Client: My target is a stress responsive protein from Bacteroidota: MIKHIVMMRLVELDIREKESQRRLIKEKLEALQGVVPSLISMEVGLNTSDRDVAFDLVLVSTFKDEAGLEAYRLHPEHVLVLNFLRSLVKETAVTDYYLD

The starting antibody Fv is: VH: EVKLEESGAELVRPGASVTLSCAASGYTFTSHLMHWVKQPPVGGLEWIGTLAPVNNDAAYNQNFKGRATLTADKSSSTAYMELRSLTSEDSAVYYCTRLPQLGELYDDDYAMSYWGQGTSVTVSS VL: DIQMTQSPSSLSASLGGKVTITCQSSQDIDHLLGWYQHKPGKGPRLLIHYTDELQPDIPSRFSGSGSGRDYSFSISNLEPEDTATYYCLQFYGNVYTFGAGTKLELK

Predicted structure:
């Protein structure tokens, strides 16, 4: 089992638009579950911290193996979500790790 | 170093089929899409189709649907294109290529372009 | 399928001059477009990714701009090695369409 974790920092937006876009991103990413066959689970968390070091949101996803993660990255429905994200997300940090 | 090594030139008769190969090295073969592009003797580049080697899922230009089949062998890191029912209009140089794509935001590896050397196909009676 | 209309089909220009090539898509492609240089006997070379991002080792005299359906590519201070055919390539949703190409000749 592999965990794929991506933290995202959004472009400069006013507070109401940032909150609206974060919820829309959560909806689009979590909707991939059941649509992308290799995606076992997808959870998007919205940051509640006021610290400047904090990112705005995070996805936490699970795959059976590296082939499953690769298939997800290349899947047309995931790619459509990436198109939407590219104009909103200015920075990412990625960690992938194996589960026992 | 990423390399895409294409099969040699083909001389075929009208109505026949041809299968071209593209051996990939220097990267994880299943982590990127592989594309095929036609360069006719006159005219511009034309995208034929895209293959996801991880699961052999493919998408095609409508001009090539029903005539082209893209596959890959993961164990040899080799992509294949079969082109059927050849006519003189199919005489061209064919490239396999790894093109910029979406797959992970801000991953520079997904912003790179690599091309094979091209395979010449000549269809003659 | 997304259609790409590239203009002009050919250009003739003087050394040290400037040329501009345009591509128009049949729908909004949200900056998902690159510009390629193709010389005889070689595979195409990516010059500009994502509308305006120069690739490593590409001179700043190459530039790109645009949004929505309308995209432009310019070469300033033209040099002899710029003789080539140039293509835009859109990749919205990882579906790919080339422009018809622009053949550039230097006088």
């Amino acid at each position: 089992m592999i965990k794929h974790i991506v933290m995202m920092r959004l472009v400069e937006l006013d507070i109401r638009e940032k909150e609206s876009q974060r919820r829309l991103i959560k909806e689009k990413l979590e909707a991939l579950q059941g649509v992308v066959p290799s995606l076992i689970s997808m959870e998007v968390g919205l940051n509640t911290s006021d610290r400047d070091v904090a990112f705005d949101l995070v996805l936490v996803s699970t795959f059976k193996d590296e082939a499953g993660l690769e298939a997800y990255r290349l899947h047309p429905e995931h790619v459509l979500v990436l198109n939407f994200l590219r104009s909103l997300v200015k920075e990412t940090a990625v960690t992938d790790y194996y589960l026992d | 170093e990423v390399k895409l090594e294409e099969s040699g030139a083909e001389l075929v008769r009208p109505g026949a089929s041809v299968t071209l190969s593209c051996a990939a090295s220097g990267y994880t073969f299943t982590s990127h899409l592989m594309h095929w592009v036609k360069q006719p003797p006159v005219g511009g580049l034309e995208w034929i189709g895209t293959l996801a080697p991880v699961n052999n899922d493919a998408a095609y230009n409508q001009n090539f649907k029903g005539r082209a089949t893209l596959t890959a062998d993961k164990s040899s890191s080799t992509a294949y294109m079969e082109l059927r029912s050849l006519t003189s209009e199919d005489s061209a140089v064919y490239y396999c290529t790894r093109l910029p794509q979406l797959g992970e935001l801000y991953d520079d590896d997904y912003a790179m372009s690599y091309w094979g050397q091209g395979t010449s196909v000549t269809v003659s009676s | 399928d997304i259609q790409m209309t590239q203009s002009p089909s050919s250009l003739s220009a003087s050394l040290g001059g400037k040329v501009t090539i345009t591509c128009q898509s049949s729908q909004d492609i949200d900056h998902l477009l690159g510009w390629y240089q193709h010389k005889p006997g070689k595979g195409p070379r990516l010059l500009i990714h994502y509308t305006d991002e120069l690739q490593p080792d590409i001179p700043s005299r190459f530039s790109g701009s645009g949004s929505g359906r309308d995209y432009s590519f310019s070469i300033s201070n033209l040099e002899p090695e710029d003789t080539a055919t140039y293509y835009c390539l859109q990749f919205y949703g990882n579906v790919y369409t080339f422009g018809a190409g622009t053949k550039l000749e230097l006088k």

Consultant: All structures and binding effects discussed here are computed predictions, not measurements.

Client: Numbering each chain sequentially, with H: for heavy, L: for light and no prefix for the target, what does H:p.Leu33Tyr + H:p.Tyr106Ile do?

Consultant: Predicted affinity falls sharply. In the starting design, H:Leu33 in CDR-H1 rests against Leu74, while H:Tyr106 in CDR-H3 hydrogen-bonds to the Val89 backbone and lies against Val89, Lys90 and Thr92. The mutant cannot be placed reliably, so crowding at H:33 and loss of the ring at H:106 are only possible explanations.

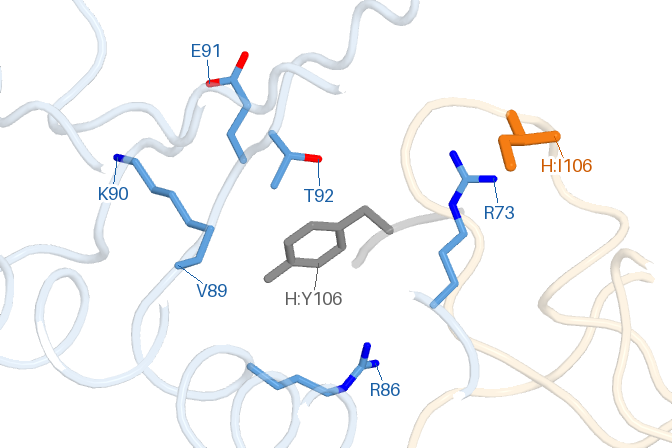
H:p.Tyr106Ile is overlaid on the starting pose near Val89, Lys90 and Thr92, with the old side chain gray, the new one orange and target residues blue. In every panel, a dashed line is a polar contact in that particular model; the description keeps to bonds found in a majority of the models.

Client: What about H:p.Leu105Tyr + H:p.Tyr106Asp + H:p.Tyr110His?

Consultant: This mutant ranks far below the starting design, which remains our template, the best design so far. H:Leu105 nestles among Leu82, Leu85, Arg86, Val89 and Thr92, whereas H:Tyr110 only grazes Arg73. A bulkier ring and a neighboring charge may suit that largely hydrophobic patch poorly, but no dependable pose emerges to show it.

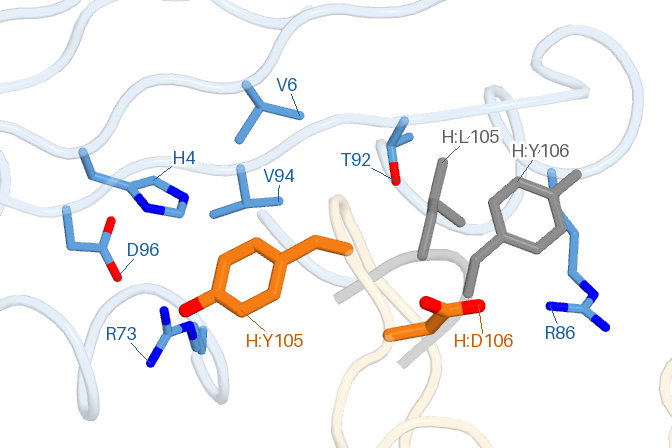
H:p.Leu105Tyr + H:p.Tyr106Asp is overlaid on the template's pose, with Arg73, Arg86 and Thr92 among the target residues drawn.

Client: And H:p.Tyr110Phe + L:p.Tyr50Gly + L:p.Asn94Thr?

Consultant: These swaps are expected to reduce affinity greatly. L:Tyr50 in CDR-L2 leans on Arg86 and hydrogen-bonds to it, and glycine has no side chain for either job. That makes it a suspect, since H:Tyr110 and L:Asn94 merely brush Arg73 and Val79, respectively. However, the mutant's pose is uncertain and the swaps cannot be separated.

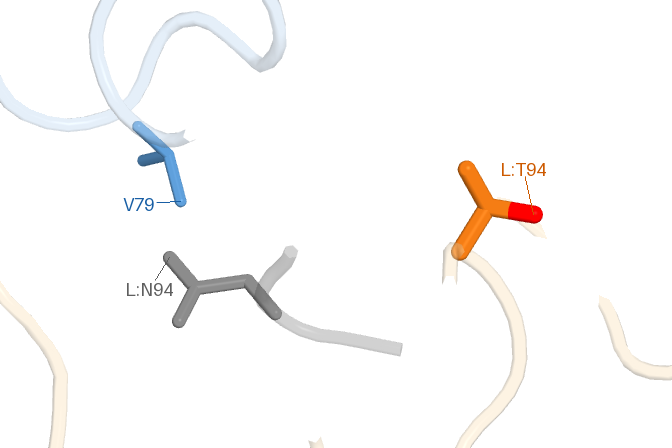
L:p.Asn94Thr is overlaid on the template's pose beside Val79.

Client: How does H:p.Leu33Ala + H:p.Gly103Thr + H:p.Tyr106Phe fare?

Consultant: It ranks higher and becomes the template. H:Ala33 nearly lets go of Leu74, but H:Thr103 settles against Leu74 and Arg73, where glycine made only glancing contact. H:Phe106 gives up the hydrogen bond to Val89 yet covers the stretch from Val89 to Thr92, now including Glu91. Elsewhere, H:Val54 gains contact with Glu70, and L:Tyr50 with Asn83. Fuller packing plausibly outweighs the lost bond, though no single swap can take the credit.

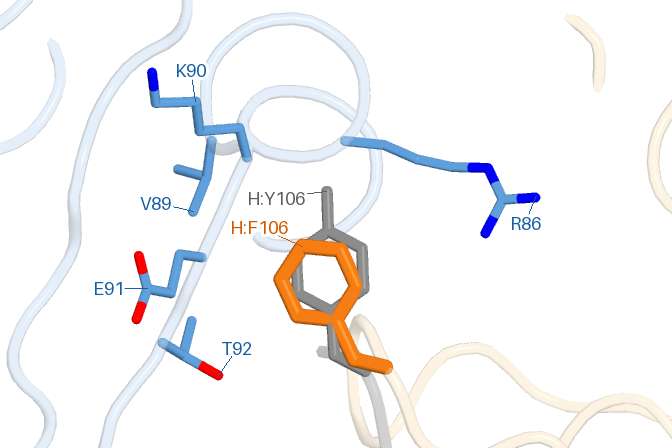
H:p.Tyr106Phe is shown with Arg86, Val89, Lys90, Glu91 and Thr92.

Client: What happens with H:p.Thr103Asp + H:p.Phe106Pro + L:p.Asn94Leu?

Consultant: The mutant scores far below the template. H:Asp103 forms a salt bridge with Arg73, but H:Glu104 loses its own, hydrogen-bonding to His4, Tyr72 and His78 instead. H:Pro106 only skims Thr92, and H:Leu105 comes away from Arg86 and Val89. L:Leu94 sits against Pro76, as asparagine does in the template. The likely lesson is that moving a salt bridge does not repay lost packing at the CDR-H3 tip.

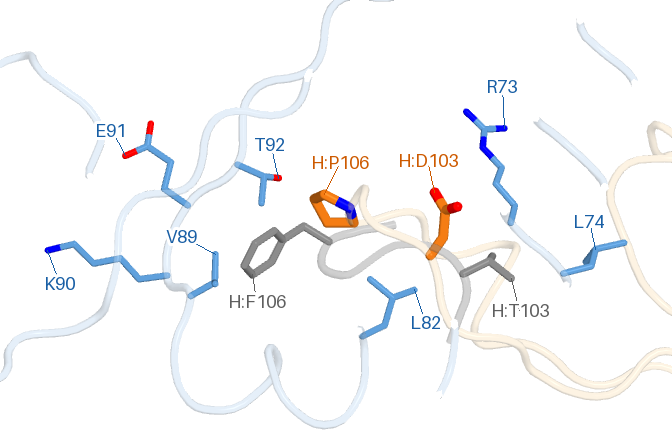
H:p.Thr103Asp + H:p.Phe106Pro is shown with Arg73, Leu74 and the stretch from Val89 to Thr92.

Client: What of H:p.Thr30Pro + H:p.Leu105Gln + L:p.Asn94Arg?

Consultant: That combination is predicted to weaken binding severely. Proline lacks the hydrogen-bond donors that let H:Thr30 engage Glu70, glutamine brings a polar amide to the patch around Leu82, Leu85 and Val89, and arginine puts a long, charged side chain where L:Asn94 meets Pro76. Any of these could matter, and there is no trustworthy pose to decide among them.

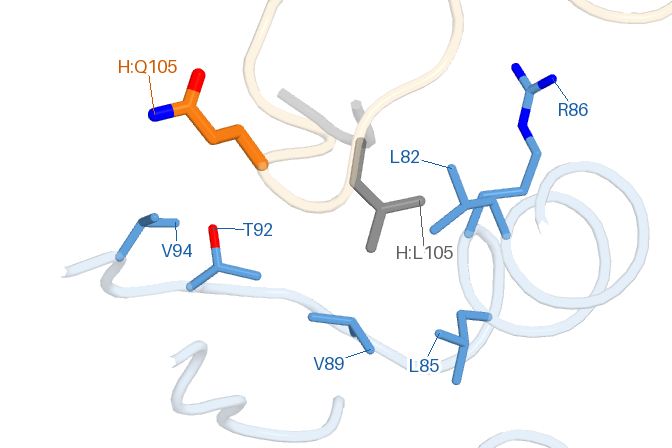
H:p.Leu105Gln is shown with Leu82, Leu85, Arg86, Val89 and Thr92.

Client: And H:p.Leu102Val + L:p.Leu32Met?

Consultant: Predicted affinity falls. Both original leucines, in CDR-H3 and CDR-L1, touch Asn83. L:Met32 keeps that contact, but the shorter H:Val102 trades it for Leu82, and L:Tyr50 also stops packing against Asn83. Thinner coverage of this part of the helix may be the cost.

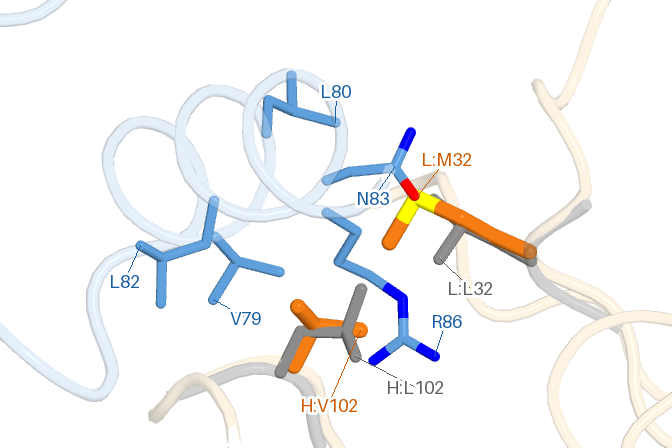
H:p.Leu102Val + L:p.Leu32Met is shown with Val79, Leu80, Leu82, Asn83 and Arg86.

Client: What about H:p.Leu102Ile + L:p.Leu32Met?

Consultant: This pair is expected to enhance affinity, and both swaps enter the template. H:Ile102 reaches Leu82 while keeping Asn83, and L:Met32 now spans Leu80 and Asn83. The previous mutant differs only in having valine at H:102, so isoleucine is favored over valine, probably because its extra carbon bridges both target residues. Methionine's own contribution remains unknown.

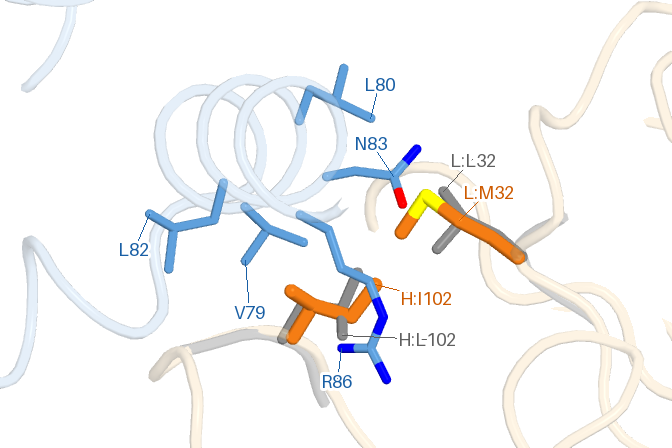
H:p.Leu102Ile + L:p.Leu32Met is shown with Val79, Leu80, Leu82, Asn83 and Arg86.

Client: How does H:p.Thr30Val + H:p.Val54Trp + H:p.Leu105Lys compare?

Consultant: It ranks much lower. H:Trp54 in CDR-H2 adds Leu74 to valine's contacts with Ala67, Glu70 and Ala71. However, H:Val30 cannot hydrogen-bond to Glu70, and H:Ser31 loses its bond to that residue too. H:Lys105 leaves Arg86 and Val89 and just grazes Thr92, perhaps because a positive charge is unwelcome beside arginine and hydrophobic side chains. The added tryptophan surface apparently cannot offset losses at both ends of the site.

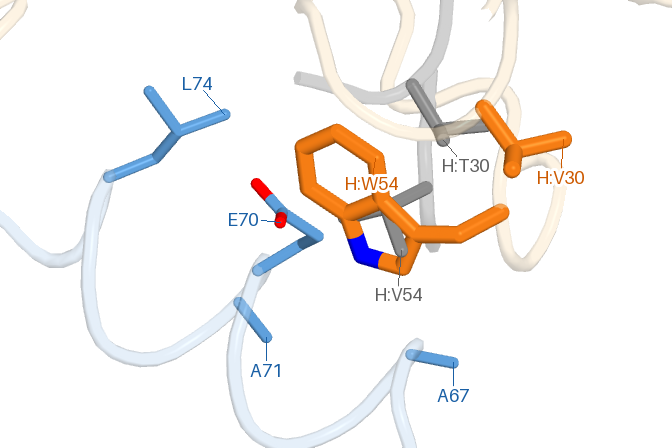
H:p.Val54Trp + H:p.Thr30Val is shown with Ala67, Glu70, Ala71 and Leu74.

Client: What does L:p.Tyr50Glu do alone?

Consultant: Predicted affinity falls steeply. The template's tyrosine hydrogen-bonds to Asn83 and lies against both Asn83 and Arg86. Glutamate replaces all this with a salt bridge to Arg86, while L:Glu53 loses its existing bridge to that arginine. Hydrogen bonds from L:Asp30 to Asn83 and from H:Ser31 to Glu70 also disappear. The two glutamates seem to compete for one partner, so the ring is sacrificed without adding a charge pair.

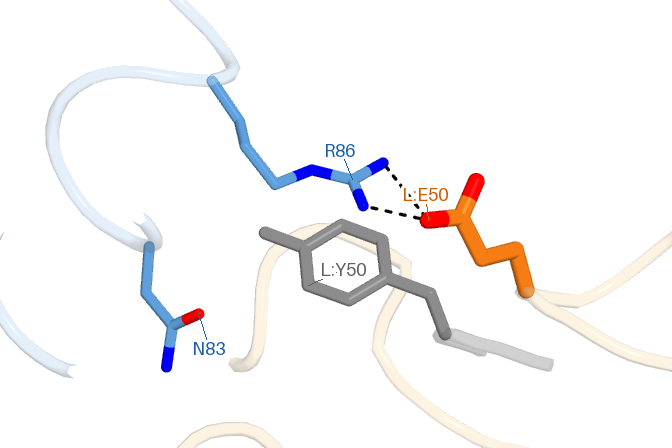
L:p.Tyr50Glu is shown with Asn83 and Arg86.

Client: And L:p.Tyr92Gly?

Consultant: It scores below the template. L:Tyr92 in CDR-L3 covers Leu80, which glycine scarcely reaches. The heavy chain gains contacts with Pro76, Ala71 and Pro37, but H:Thr30 and H:Ser31 lose their bonds to Glu70, and H:Ile102 leaves Asn83. These distant changes suggest that the ring helps hold the whole Fv in position.

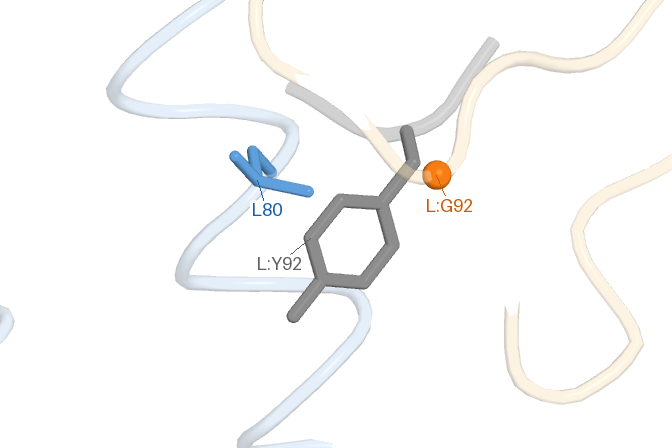
L:p.Tyr92Gly is shown beside Leu80, with the template overlaid on the mutant's pose.

Client: What about L:p.Asn94Ser?

Consultant: This swap is predicted to weaken binding greatly. Serine touches Pro76 just as asparagine does, so the local contact does not explain the drop. Farther away, H:Leu105 gains Thr92, while H:Thr30 loses its bond to Glu70 and H:Ile102 its contact with Asn83. Asparagine may support the shape of CDR-L3, but that is conjecture.

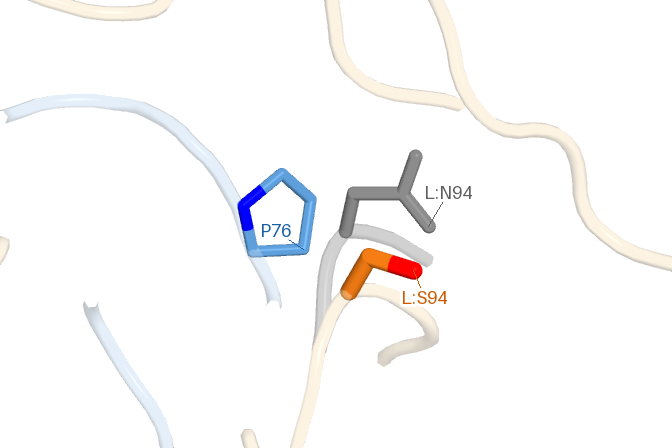
L:p.Asn94Ser is shown beside Pro76.

Client: How does H:p.Glu104Gln + L:p.Tyr92Trp turn out?

Consultant: It ranks far lower. Glutamine keeps roughly the shape of H:Glu104 but lacks the charge for its salt bridge with Arg73, and tryptophan enlarges the ring that meets Leu80. Lost charge pairing, crowding or both could be responsible; the mutant's placement is too uncertain to tell.

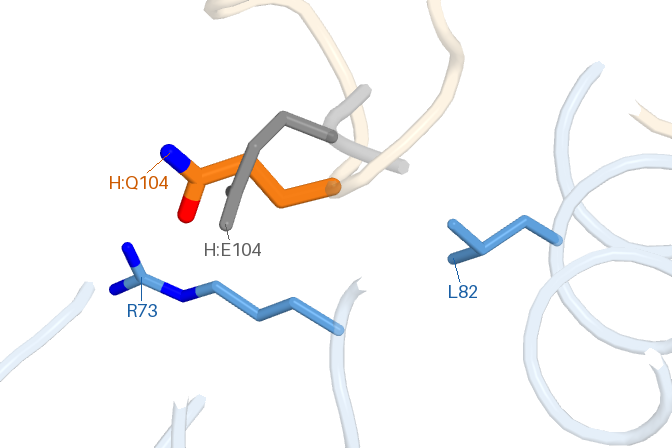
H:p.Glu104Gln is shown with Arg73 and Leu82.

Client: And H:p.Met112Arg?

Consultant: Predicted affinity rises, and this mutant becomes the template. Neither methionine nor arginine at this CDR-H3 position makes lasting contact with the target. The visible difference is at H:Leu105, which picks up Leu82 and Leu85 relative to the previous template. The effect is presumably indirect, perhaps a change in how the loop presents its tip to the hydrophobic patch.

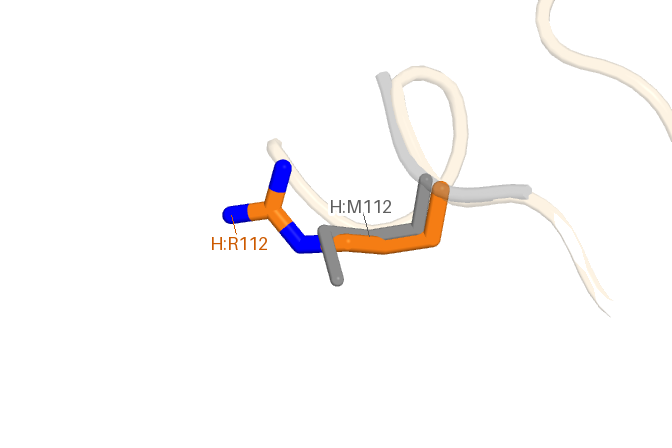
H:p.Met112Arg is shown with no target residue close enough to be drawn.

Client: What does L:p.Tyr50Phe do?

Consultant: It is expected to reduce affinity. Phenylalanine still rests on Arg86, but loses both the hydrogen bond and the packing with Asn83. Only the hydroxyl is removed, so that group appears to tie the ring to Asn83. Given the larger drop with glutamate, both ring and hydroxyl seem to contribute here.

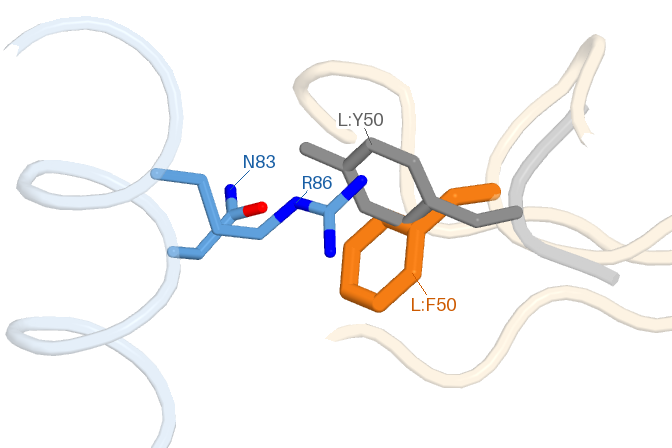
L:p.Tyr50Phe is shown with Asn83 and Arg86.

Client: What about L:p.Glu53Phe?

Consultant: The mutant scores below the template. L:Glu53 in CDR-L2 forms a salt bridge with Arg86, whereas phenylalanine simply lies against it, and H:Leu105 adds a contact with Thr92. Aromatic rings can pair well with arginine, but L:Tyr50 already supplies one, so a negative charge is probably more useful at L:53.

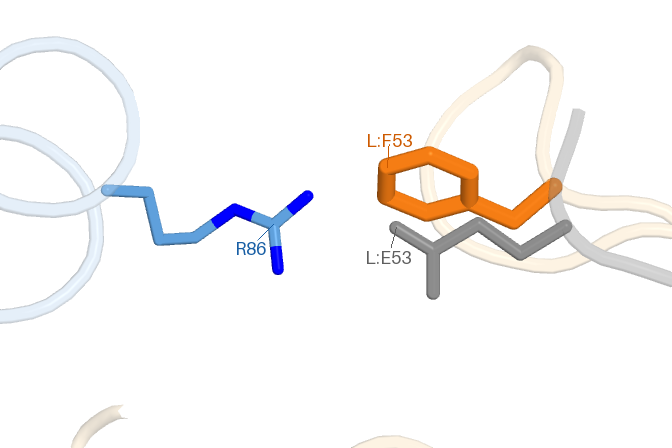
L:p.Glu53Phe is shown beside Arg86.

Client: And H:p.Glu104Arg + H:p.Leu105Arg + H:p.Phe106Val?

Consultant: Predicted affinity falls drastically. The arginines replace residues that engage Arg73 and the patch beside Arg86, inviting repulsion at both places, while valine removes the ring lying along Val89 to Thr92. This is reasoning from chemistry, since the mutant has no credible pose.

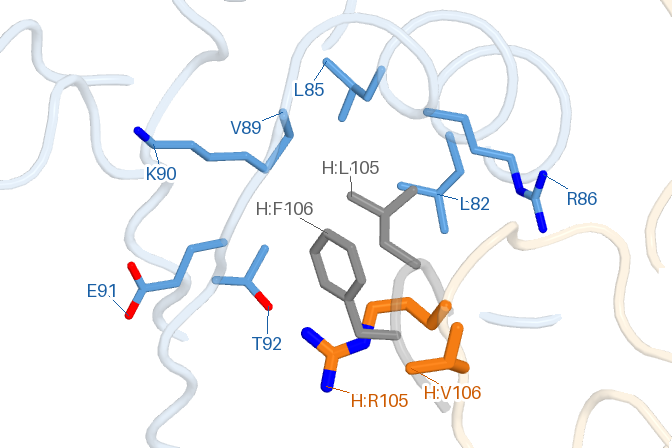
H:p.Leu105Arg + H:p.Phe106Val is overlaid on the template's pose near Leu82, Leu85, Arg86 and Val89 to Thr92.

Client: Which design is best overall?

Consultant: The one carrying H:p.Leu33Ala + H:p.Leu102Ile + H:p.Gly103Thr + H:p.Tyr106Phe + H:p.Met112Arg + L:p.Leu32Met. It ranks far above the starting design, and its interface is predicted with confidence.

Its sequence is: VH: EVKLEESGAELVRPGASVTLSCAASGYTFTSHAMHWVKQPPVGGLEWIGTLAPVNNDAAYNQNFKGRATLTADKSSSTAYMELRSLTSEDSAVYYCTRLPQITELFDDDYARSYWGQGTSVTVSS VL: DIQMTQSPSSLSASLGGKVTITCQSSQDIDHMLGWYQHKPGKGPRLLIHYTDELQPDIPSRFSGSGSGRDYSFSISNLEPEDTATYYCLQFYGNVYTFGAGTKLELK

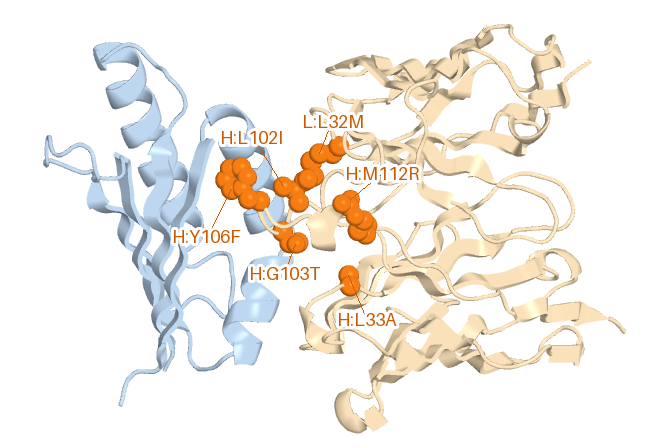
The final complex is shown with the target pale blue, the binder pale orange and side chains that differ from the start as orange spheres.

Client: So what does this target want from a binder?

Consultant: The predictions favor a mostly hydrophobic CDR-H3 tip with well-placed polar partners around it. That means isoleucine at H:102 against Leu82 and Arg86, leucine at H:105 among Leu82, Leu85, Arg86 and Val89, and an aromatic ring at H:106 along Val89 to Thr92. H:Thr103 covers Arg73 and Leu74, and H:Val54 covers Ala67, Glu70 and Ala71. Several of these preferences rest on combined swaps and are tentative.

Around that core, they favor one acidic partner for each arginine, H:Glu104 for Arg73 and L:Glu53 for Arg86, and hydroxyls at H:30 and H:31 for Glu70. In the light chain, single swaps support tyrosine at L:50 for Asn83 and Arg86, a large side chain such as tyrosine at L:92 for Leu80, and asparagine over serine at L:94 beside Pro76. Arginine at H:112 is favored too, apparently indirectly.

They argue against polar or charged side chains at H:105, shrinking H:102 to valine, stripping the rings from H:106, L:50 or L:92, and placing a second acid next to an existing salt bridge.